# Nanobody mutations against a bacterial sulfurtransferase

The target is a sulfurtransferase from Bacteria.

Target sequence: MAILDGGLGKWIAEQRPVESGWPAPPAGHFTARRGGMAVADKQQMLDNLSSRAAQVVDARSISRFTGDDPEPRPGMASGHIPGAVCLPYASLFAHDGTWHDREELRRRFIAAGVDLDRPVITTCGSGVTAADLLFALHLLGKQDVTLYDGSWSEWGADPATPKATGHA

Starting nanobody, numbered sequentially along the chain: QVQLQESGGGLVQAGGSLRLSCAASGSTFSDYAMGWYRQAPGKQRELVAVIMRGRLYYADSVKGRFTISRDNAKNTVYLQMDSLRPEDTAVYYCNAFDLRTLRPAYWGQGTQVTVSS

Predicted structure:
């Protein structure tokens, strides 16, 4: 179940009168996992550190990503998930608040270090702005996008998870 | 659950206008991306326009001719289609996409728009 838009969901397949989903319906692209396909949990993110199966893109500001701004809550580490790249969600919008067009969005993902031909996991501080990255990738026609909605609130608060600082 | 009902399609001559409506029921849409998609016979469904938290996106083929808007009090999304061309002929679908859960929102049943020359 995949196509241009609305294709993240088994939900549509159960209740819709139309056959297409968010992106095109590809063979073999629906590797089902428990609880669906578009949301990762912390263990999957930990596994990804070794497998590097997906690229992690962080929607937070650059200064929070690098750790230059400390987190305000006690017990919350600064920095980012190791190996992630940063594309602040505000960069998805033009000065007037509208979305950038597809070509500009593509340029910004590539400039942030994203290979658009490989799987992507989006994340952020609390799960909300990572969905903006996911939708932007949808506008570009990308189907293999997953959300880590636990985000930095979960990862940064766990003393056992690895952290990185700086731009890498 | 969310249910979507499109209306306002029909037959119109090239250069004409139509206004599509999509009424939603079952939940609030403040956190949804609401969009219009279309599918011409034998073609894949394509995105036409989206409104997400007040931010607008239009496909290049419709920029300057189509306008998406929403009325939160009526839980309704509109697509004003001006300067219609025969290539705009398609079934138009409303979609609501919940960005927090990543569950694709529901699709409506679609409304036919036919533009004659």
């Amino acid at each position: 179940m995949a196509i241009l838009d609305g294709g993240l969901g088994k939900w549509i397949a159960e209740q819709r009168p139309v056959e297409s989903g968010w992106p095109a319906p590809p063979a073999g692209h629906f590797t089902a996992r428990r609880g669906g396909m578009a949301v990762a949990d912390k263990q999957q993110m930990l596994d990804n550190l070794s497998s590097r199966a997906a690229q992690v893109v962080d929607a937070r500001s650059i200064s929070r990503f690098t750790g230059d701004d400390p987190e305000p809550r006690p017990g919350m580490a600064s920095g980012h998930i190791p190996g992630a790249v940063c594309l602040p969600y505000a960069s998805l919008f033009a000065h007037d608040g509208t979305w950038h067009d597809r070509e500009e969005l593509r340029r910004r993902f590539i400039a942030a270090g994203v290979d658009l031909d490989r799987p992507v996991i989006t994340t952020c501080g609390s799960g909300v702005t990572a969905a903006d990255l996911l939708f932007a990738l949808h506008l570009l026609g990308k189907q293999d996008v997953t959300l880590y909605d636990g985000s930095w609130s979960e990862w940064g608060a766990d003393p056992a998870t690895p952290k990185a600082t700086g731009h890498a | 659950q969310v249910q979507l009902q499109e209306s306002g399609g029909g037959l119109v001559q090239a250069g004409g206008s139509l206004r599509l409506s999509c009424a939603a029921s079952g939940s609030t849409f403040s956190d949804y991306a609401m969009g219009w998609y279309r599918q011409a016979p034998g073609k894949q469904r394509e995105l036409v326009a989206v409104i997400m938290r007040g931010r607008l996106y239009y496909a290049d083929s419709v920029k300057g001719r189509f306008t998406i808007s929403r009325d939160n009090a009526k839980n309704t999304v509109y697509l004003q289609m001006d300067s219609l061309r025969p290539e705009d002929t398609a079934v138009y679908y409303c979609n609501a996409f919940d960005l927090r859960t990543l569950r694709p929102a529901y699709w409506g049943q679609g409304t036919q728009v036919t533009v004659s020359s």

The structures are modelled, and each effect on binding is likewise a computational call, based on how a structure prediction model scored the interface; nothing here was measured.

## 1. Ala105Ser

Seemingly, the Ala105Ser variant's predicted affinity for the target was about the same as that of the starting design, which stayed the best design so far. Ala105, in CDR3, had no steady contact with the target, and neither did Ser105. The pose shifted, and the binder's framework Arg45 lost its packing against target Val18. A small side chain swapped for another small one, away from the target, probably had little to act on.

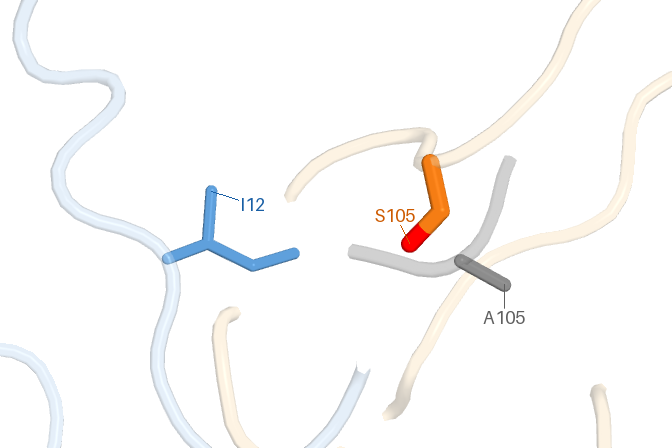
Close-up of Ala105Ser, with the old side chain in gray, the new one in orange and target residue Ile12 in blue. The close-ups each come from a single predicted structure, whose polar contacts are dashed; the description keeps to bonds found in a majority of the models.

## 2. Leu102Ile

The predicted effect of Leu102Ile on binding was roughly neutral, and the mutation was not carried forward. Leu102, in CDR3, packed on target Ala38 and Leu134; Ile102 packed on Ala38 and Val39. As the pose shifted, the binder's Leu99 picked up Leu134, while Arg45 lost Val18 and Met52 lost Trp99. Both side chains are nonpolar and equal in size, which may be why one could stand in for the other.

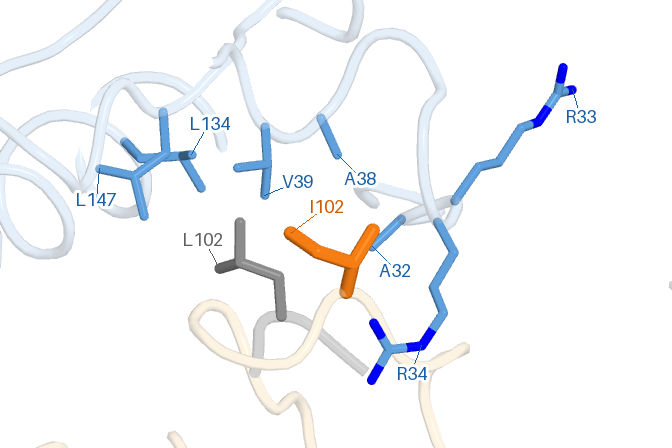
Close-up of Leu102Ile, with target residues including Ala38, Val39 and Leu134.

## 3. Ala33Pro/Met52Phe/Pro104Leu

Carrying Ala33Pro/Met52Phe/Pro104Leu, the binder was predicted to be about unchanged in binding relative to the best design so far, still the starting one. In CDR1, Ala33 had only grazed target Phe135, whereas Pro33 packed on it. In CDR2, Phe52 kept Met52's packing on Trp99 and Phe135 but not on Asp132. In CDR3, Pro104 had no steady contact and Leu104 only brushed target Arg33. Arg45 again lost Val18. The contacts do not show how the three mutations balanced out.

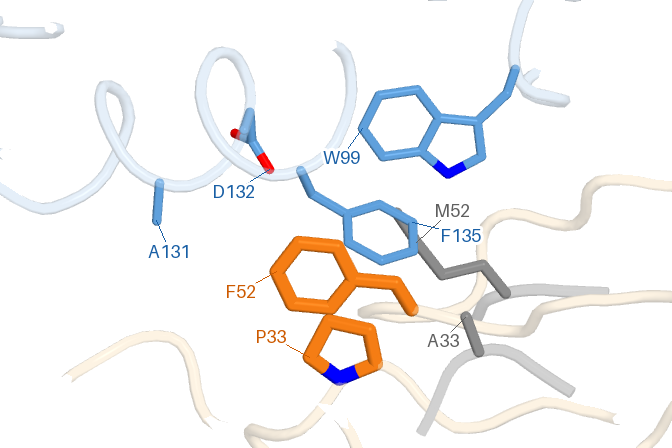
Close-up of Met52Phe and Ala33Pro, with target residues Trp99, Ala131, Asp132 and Phe135.

## 4. Arg55Leu

Seemingly, the Arg55Leu variant's predicted affinity was far lower than that of the best design so far, and the mutation was dropped. Arg55, in CDR2, packed on target Phe93 and Trp99, and its side chain hydrogen-bonded to the backbone of Gly97. The model could not place the leucine candidate with confidence, so its contacts cannot be described. A likely reason for the drop is that leucine, being nonpolar, cannot replace that hydrogen bond.

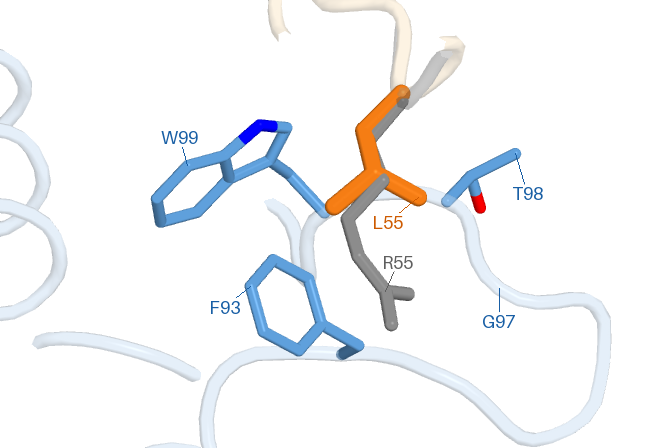
Close-up of Arg55Leu, laid onto the earlier design's pose, with target residues Phe93, Gly97, Thr98 and Trp99.

## 5. Leu56Pro/Phe97Tyr/Ala105Ser

The predicted effect of Leu56Pro/Phe97Tyr/Ala105Ser on binding was positive, and the candidate became the best design so far. In CDR2, Pro56 kept Leu56's backbone-to-backbone hydrogen bond with target Trp99 and added packing on Thr98. In CDR3, Tyr97 kept Phe97's packing on Trp22 but lost Leu134, and Ser105 packed on target Phe30, where Ala105 had touched nothing steadily. The pose shifted, and the backbone of Arg55 gained a hydrogen bond to Trp99. The added contacts may have helped, but the trial does not separate the three mutations.

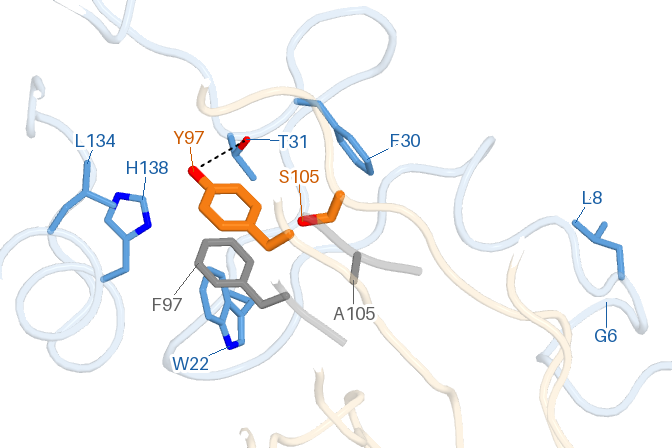
Close-up of Phe97Tyr and Ala105Ser, with target residues including Trp22, Phe30, Leu134 and His138.

## 6. Met52Asp/Arg55Val/Arg100Phe

Carrying Met52Asp/Arg55Val/Arg100Phe, the binder was predicted to be severely impaired in binding relative to the best design so far, and none of the three was kept. Met52 had packed on target Trp99, Ala131, Asp132 and Phe135. Arg55 had packed on Phe93, with its side chain bonded to the backbone of Gly97 and its own backbone to Trp99. Arg100, in CDR3, made only slight contact with Leu147. The new side chains had no reliable modelled position. Asp52 would bring a negative charge towards target Asp132, which may have contributed.

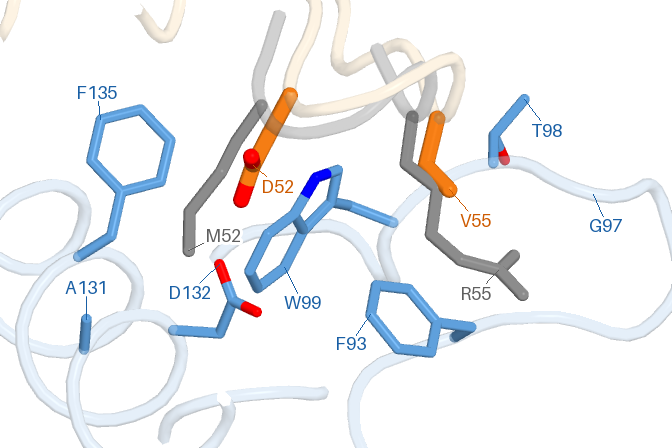
Close-up of Arg55Val and Met52Asp, with target residues including Phe93, Gly97, Trp99 and Asp132.

## 7. Ala33Pro

Seemingly, the Ala33Pro variant's predicted affinity was higher than that of the best design so far, whose place it took. In this background Ala33 already packed on target Phe135, and Pro33 did the same. The pose shifted: the binder's Tyr97 gained packing on Phe135 and a hydrogen bond to His138, while Met52 lost Asp132. Proline's larger nonpolar surface may suit Phe135 better than alanine's.

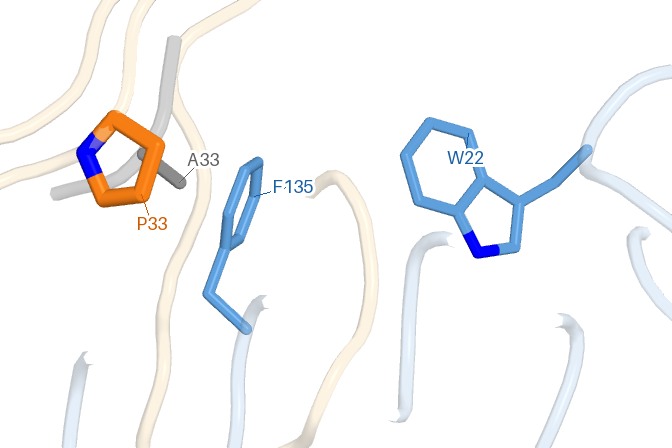
Close-up of Ala33Pro, with target residues Trp22 and Phe135.

## 8. Asp31Ser/Met52Phe/Pro104Leu

The predicted effect of Asp31Ser/Met52Phe/Pro104Leu on binding was positive, and all three mutations were carried forward in a new best design. Residue 31, in CDR1, had no steady target contact before or after. Phe52 packed on the same target residues as Met52: Trp99, Ala131 and Phe135. Leu104 lost Pro104's packing on Trp22. Elsewhere, Arg55 gained packing on Trp99, Leu99 on His138, and Arg100 a side-chain hydrogen bond to the backbone of Gly127. In exchange, Tyr57 lost its contacts with target Arg102, and Tyr97 lost Phe135. An aromatic ring at 52 may suit the aromatic Trp99 and Phe135, though its share of the gain is unknown.

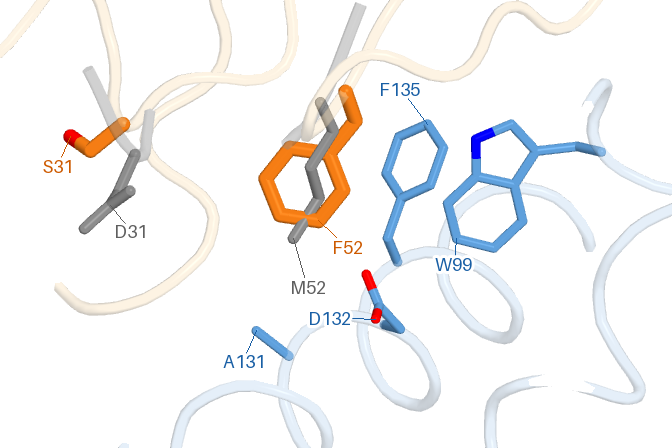
Close-up of Met52Phe and Asp31Ser, with target residues Trp99, Ala131, Asp132 and Phe135.

## 9. Arg55Asn

Carrying Arg55Asn, the binder was predicted to be greatly impaired in binding relative to the best design so far, and the arginine stayed. Yet Asn55 kept every contact of Arg55: packing on target Phe93 and Trp99, the side-chain bond to the backbone of Gly97, and the backbone bond to Trp99. Changes came elsewhere as the pose shifted. Leu99 lost His138, and Arg100 lost Gly127 and Leu147, while Phe52 gained Asp132, Arg53 a bond to the backbone of Val128, and Arg103 packing on Pro25. The contacts at 55 do not explain so large a drop; asparagine's lack of charge may matter.

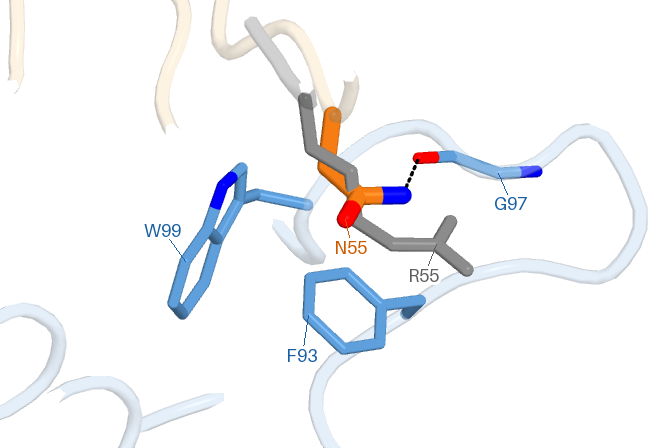
Close-up of Arg55Asn, with target residues Phe93, Gly97 and Trp99.

## 10. Tyr57Trp/Arg100Asn/Tyr106Phe

Seemingly, the Tyr57Trp/Arg100Asn/Tyr106Phe variant's predicted affinity was lower than that of the best design so far, which was retained. In CDR2, Trp57 kept Tyr57's packing on target Trp99 and Leu139 but exchanged Asp101 for Arg102. In CDR3, Arg100 had bonded to the backbone of Gly127, packed on Leu147 and formed a salt bridge with Asp149; Asn100 only skimmed Met37, Ala38 and Leu147. Phe106 lost Tyr106's faint contact with Asp5. Leu99 also lost His138, and Arg103 lost Ala38. Losing the positive charge opposite Asp149 is a plausible cause, but the mutations were not tested apart.

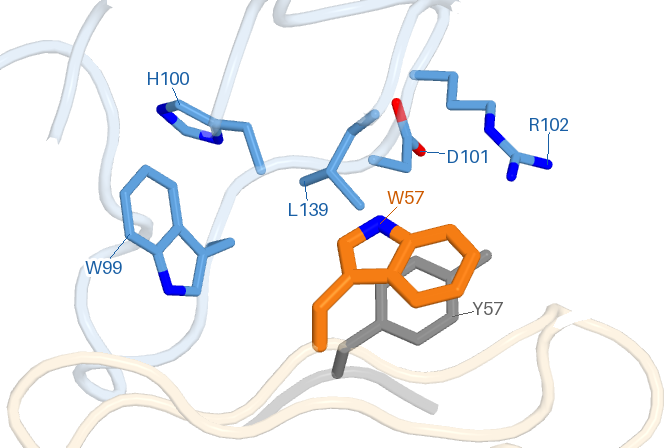
Close-up of Tyr57Trp, with target residues Trp99, His100, Asp101, Arg102 and Leu139.

## 11. Phe52Leu/Tyr57Leu/Leu102Ile

The predicted effect of Phe52Leu/Tyr57Leu/Leu102Ile on binding was strongly negative, and the best design so far was unchanged. Leu52 still packed on target Trp99 and Phe135 but lost Ala131. Leu57 kept Trp99, lost Asp101 and Leu139, and gained Trp22. Ile102 lightly touched target Thr31 and Arg33, where Leu102 had no steady contact. Elsewhere, Tyr37 gained Ala24, and the binder's Asp60 no longer sat close to the like-charged Asp101. The loss of two aromatic rings beside Trp99 may account for the drop.

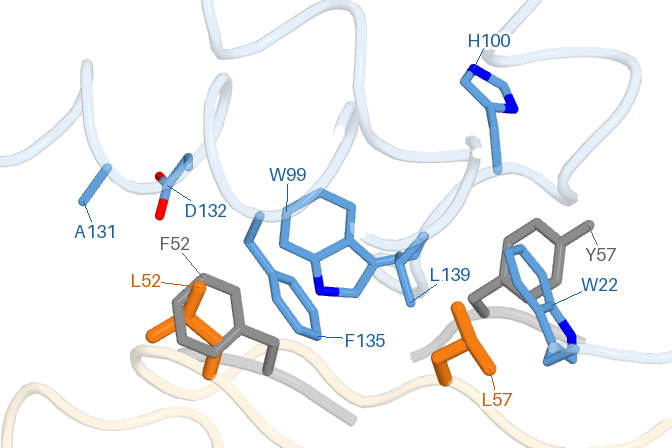
Close-up of Tyr57Leu and Phe52Leu, with target residues including Trp22, Trp99, Phe135 and Leu139.

## 12. Arg53His/Arg55His/Tyr97Phe

Carrying Arg53His/Arg55His/Tyr97Phe, the binder was predicted to be impaired in binding relative to the best design so far, and the mutations were set aside. In CDR2, Arg53 had packed on target Asp132 and formed a salt bridge with it; His53 kept the packing, added Val128, and had a hydrogen bond in place of the salt bridge. His55 kept all of Arg55's contacts and added a hydrogen bond to Tyr89. Phe97 still packed on His138. Around them, Phe52 exchanged Trp99 for Asp132, Tyr57 exchanged Asp101 for Arg102, and Asp60 moved away from Asp101. Histidine is usually mostly uncharged, so weaker charge pairing with Asp132 may be part of the cause.

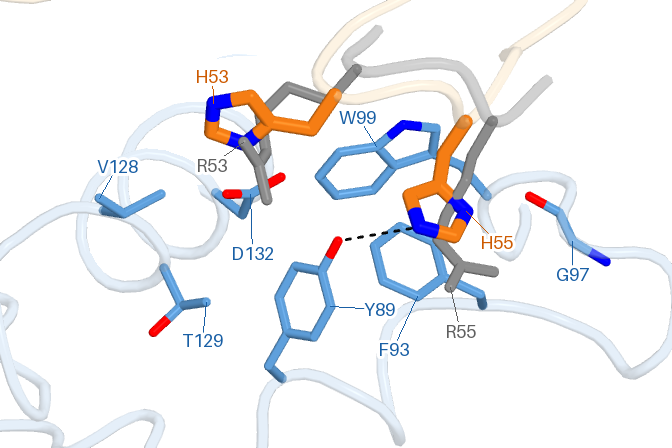
Close-up of Arg55His and Arg53His, with target residues including Tyr89, Phe93, Gly97 and Asp132.

## 13. Pro56His

Seemingly, the Pro56His variant's predicted affinity was much lower than that of the best design so far, so the proline remained. His56 kept the backbone-to-backbone hydrogen bond with target Trp99 but lost the packing on Thr98. The pose shifted: Phe52 lost Trp99, the backbone of Arg55 lost its bond to Trp99, and Leu99 lost His138, while Leu102 gained Leu134 and Val145. Histidine lacks proline's rigidity, which may have loosened this stretch of CDR2.

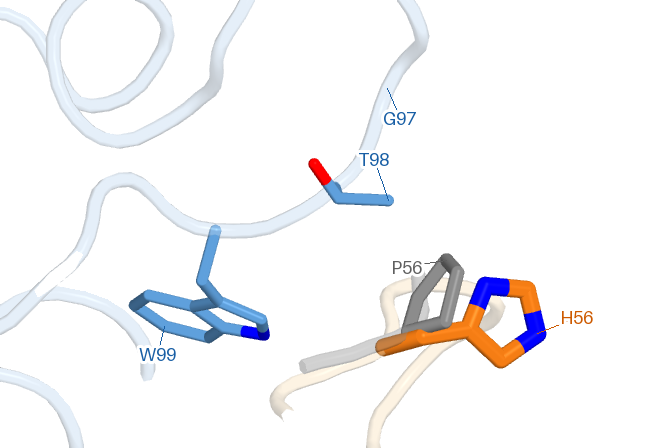
Close-up of Pro56His, with target residues Gly97, Thr98 and Trp99.

## 14. Phe52Trp/Tyr57Gly/Tyr58Phe

The predicted effect of Phe52Trp/Tyr57Gly/Tyr58Phe on binding was strongly negative, and nothing was carried forward. Trp52 kept packing on target Trp99 and Phe135 but lost Ala131. Gly57 retained only a faint touch on Trp99, losing Asp101 and Leu139. Tyr58, also in CDR2, had lightly touched Thr98, and Phe58 had no steady contact. Leu102 gained Ala38 and Leu134, but Arg55 lost its packing on Trp99, Leu99 lost His138, and Arg100 lost Gly127. Glycine has no side chain to fill tyrosine's place, a probable part of the loss.

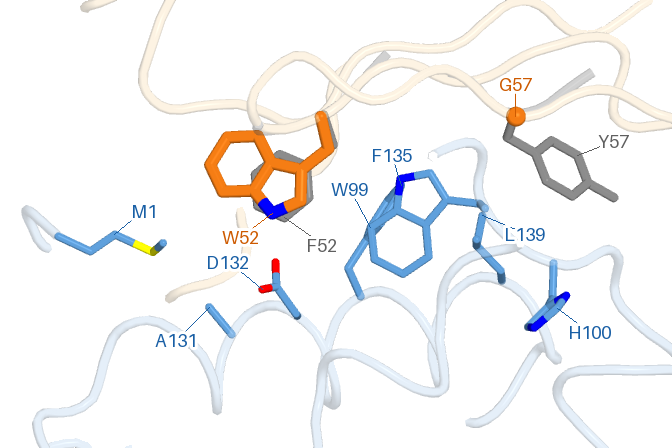
Close-up of Phe52Trp and Tyr57Gly, with target residues including Trp99, Ala131, Phe135 and Leu139.

## 15. Phe52Asn/Arg103Phe/Tyr106Asn

Carrying Phe52Asn/Arg103Phe/Tyr106Asn, the binder was predicted to be far weaker in binding than the best design so far, which kept its place. Asn52 packed on target Trp99 and hydrogen-bonded to Asp132, but lost Ala131 and Phe135. In CDR3, Arg103's side chain had bonded to the backbone of Ala38 and Val145 and packed on Ala38 and Leu134; Phe103 only brushed Glu19 and Arg34. Asn106 lost the slight touch on Asp5. Tyr97 gained Trp22 and a bond to His138, and Arg53 a bond to Tyr89, but Arg53 lost its packing on Asp132, Arg55 on Trp99 and Tyr57 on Asp101. Phenylalanine's side chain cannot form hydrogen bonds like those of Arg103, which may explain some of the drop.

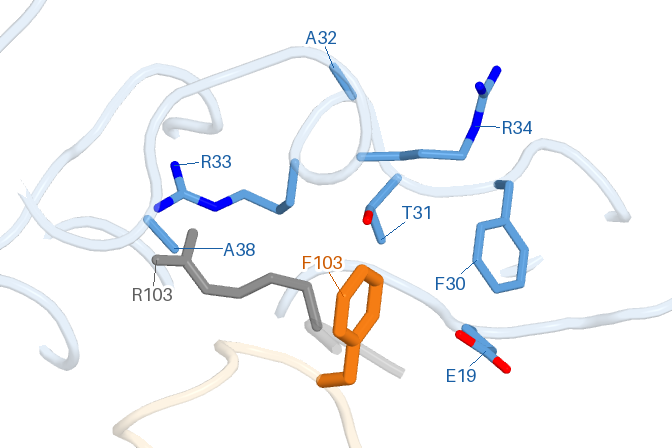
Close-up of Arg103Phe, with target residues including Glu19, Arg34 and Ala38.

## The best design

The overall best was the candidate from trial 8, predicted to bind far better than the starting design. It carries Asp31Ser, Ala33Pro, Met52Phe, Leu56Pro, Phe97Tyr, Pro104Leu and Ala105Ser.

Final nanobody sequence: QVQLQESGGGLVQAGGSLRLSCAASGSTFSSYPMGWYRQAPGKQRELVAVIFRGRPYYADSVKGRFTISRDNAKNTVYLQMDSLRPEDTAVYYCNAYDLRTLRLSYWGQGTQVTVSS

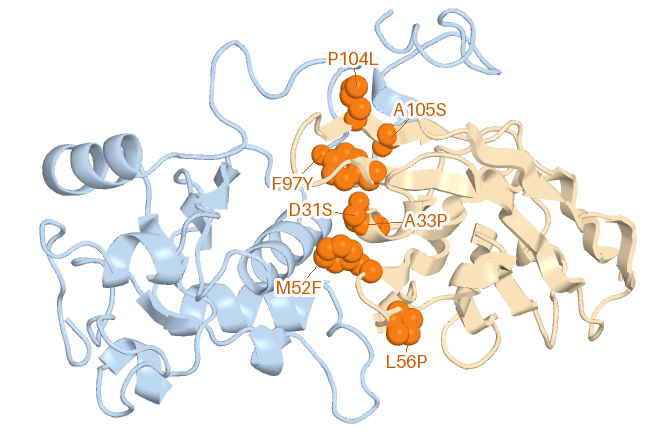
The whole final complex, with the target in pale blue, the binder in pale orange, and the side chains that differ from the start as orange spheres.

## What this target wants from a binder

The predictions favor a CDR2 built around target Trp99. Position 55 is the clearest case: arginine was favored over leucine and asparagine, each tested alone, and over valine and histidine in combinations. Proline at 56 was strongly favored over histidine. At 52, phenylalanine beside Trp99, Ala131 and Phe135 looks best, and at 57, tyrosine; their replacements lost only in groups, so the evidence is weaker.

In CDR1, proline at 33 suits Phe135, with a gain seen when it was tested alone in an improved background. The arginines at 53, 100 and 103 appear worth keeping for their contacts with Asp132, with Gly127 and Asp149, and with Ala38 and Val145, though none was tested alone.

Serine at 105 and isoleucine at 102 made little difference alone in the starting design. The predictions advise against losing the arginine at 55 or the proline at 56. They also give reason for caution, on less certain evidence, about an acid at 52 near Asp132 and about small or non-aromatic side chains at 52 and 57.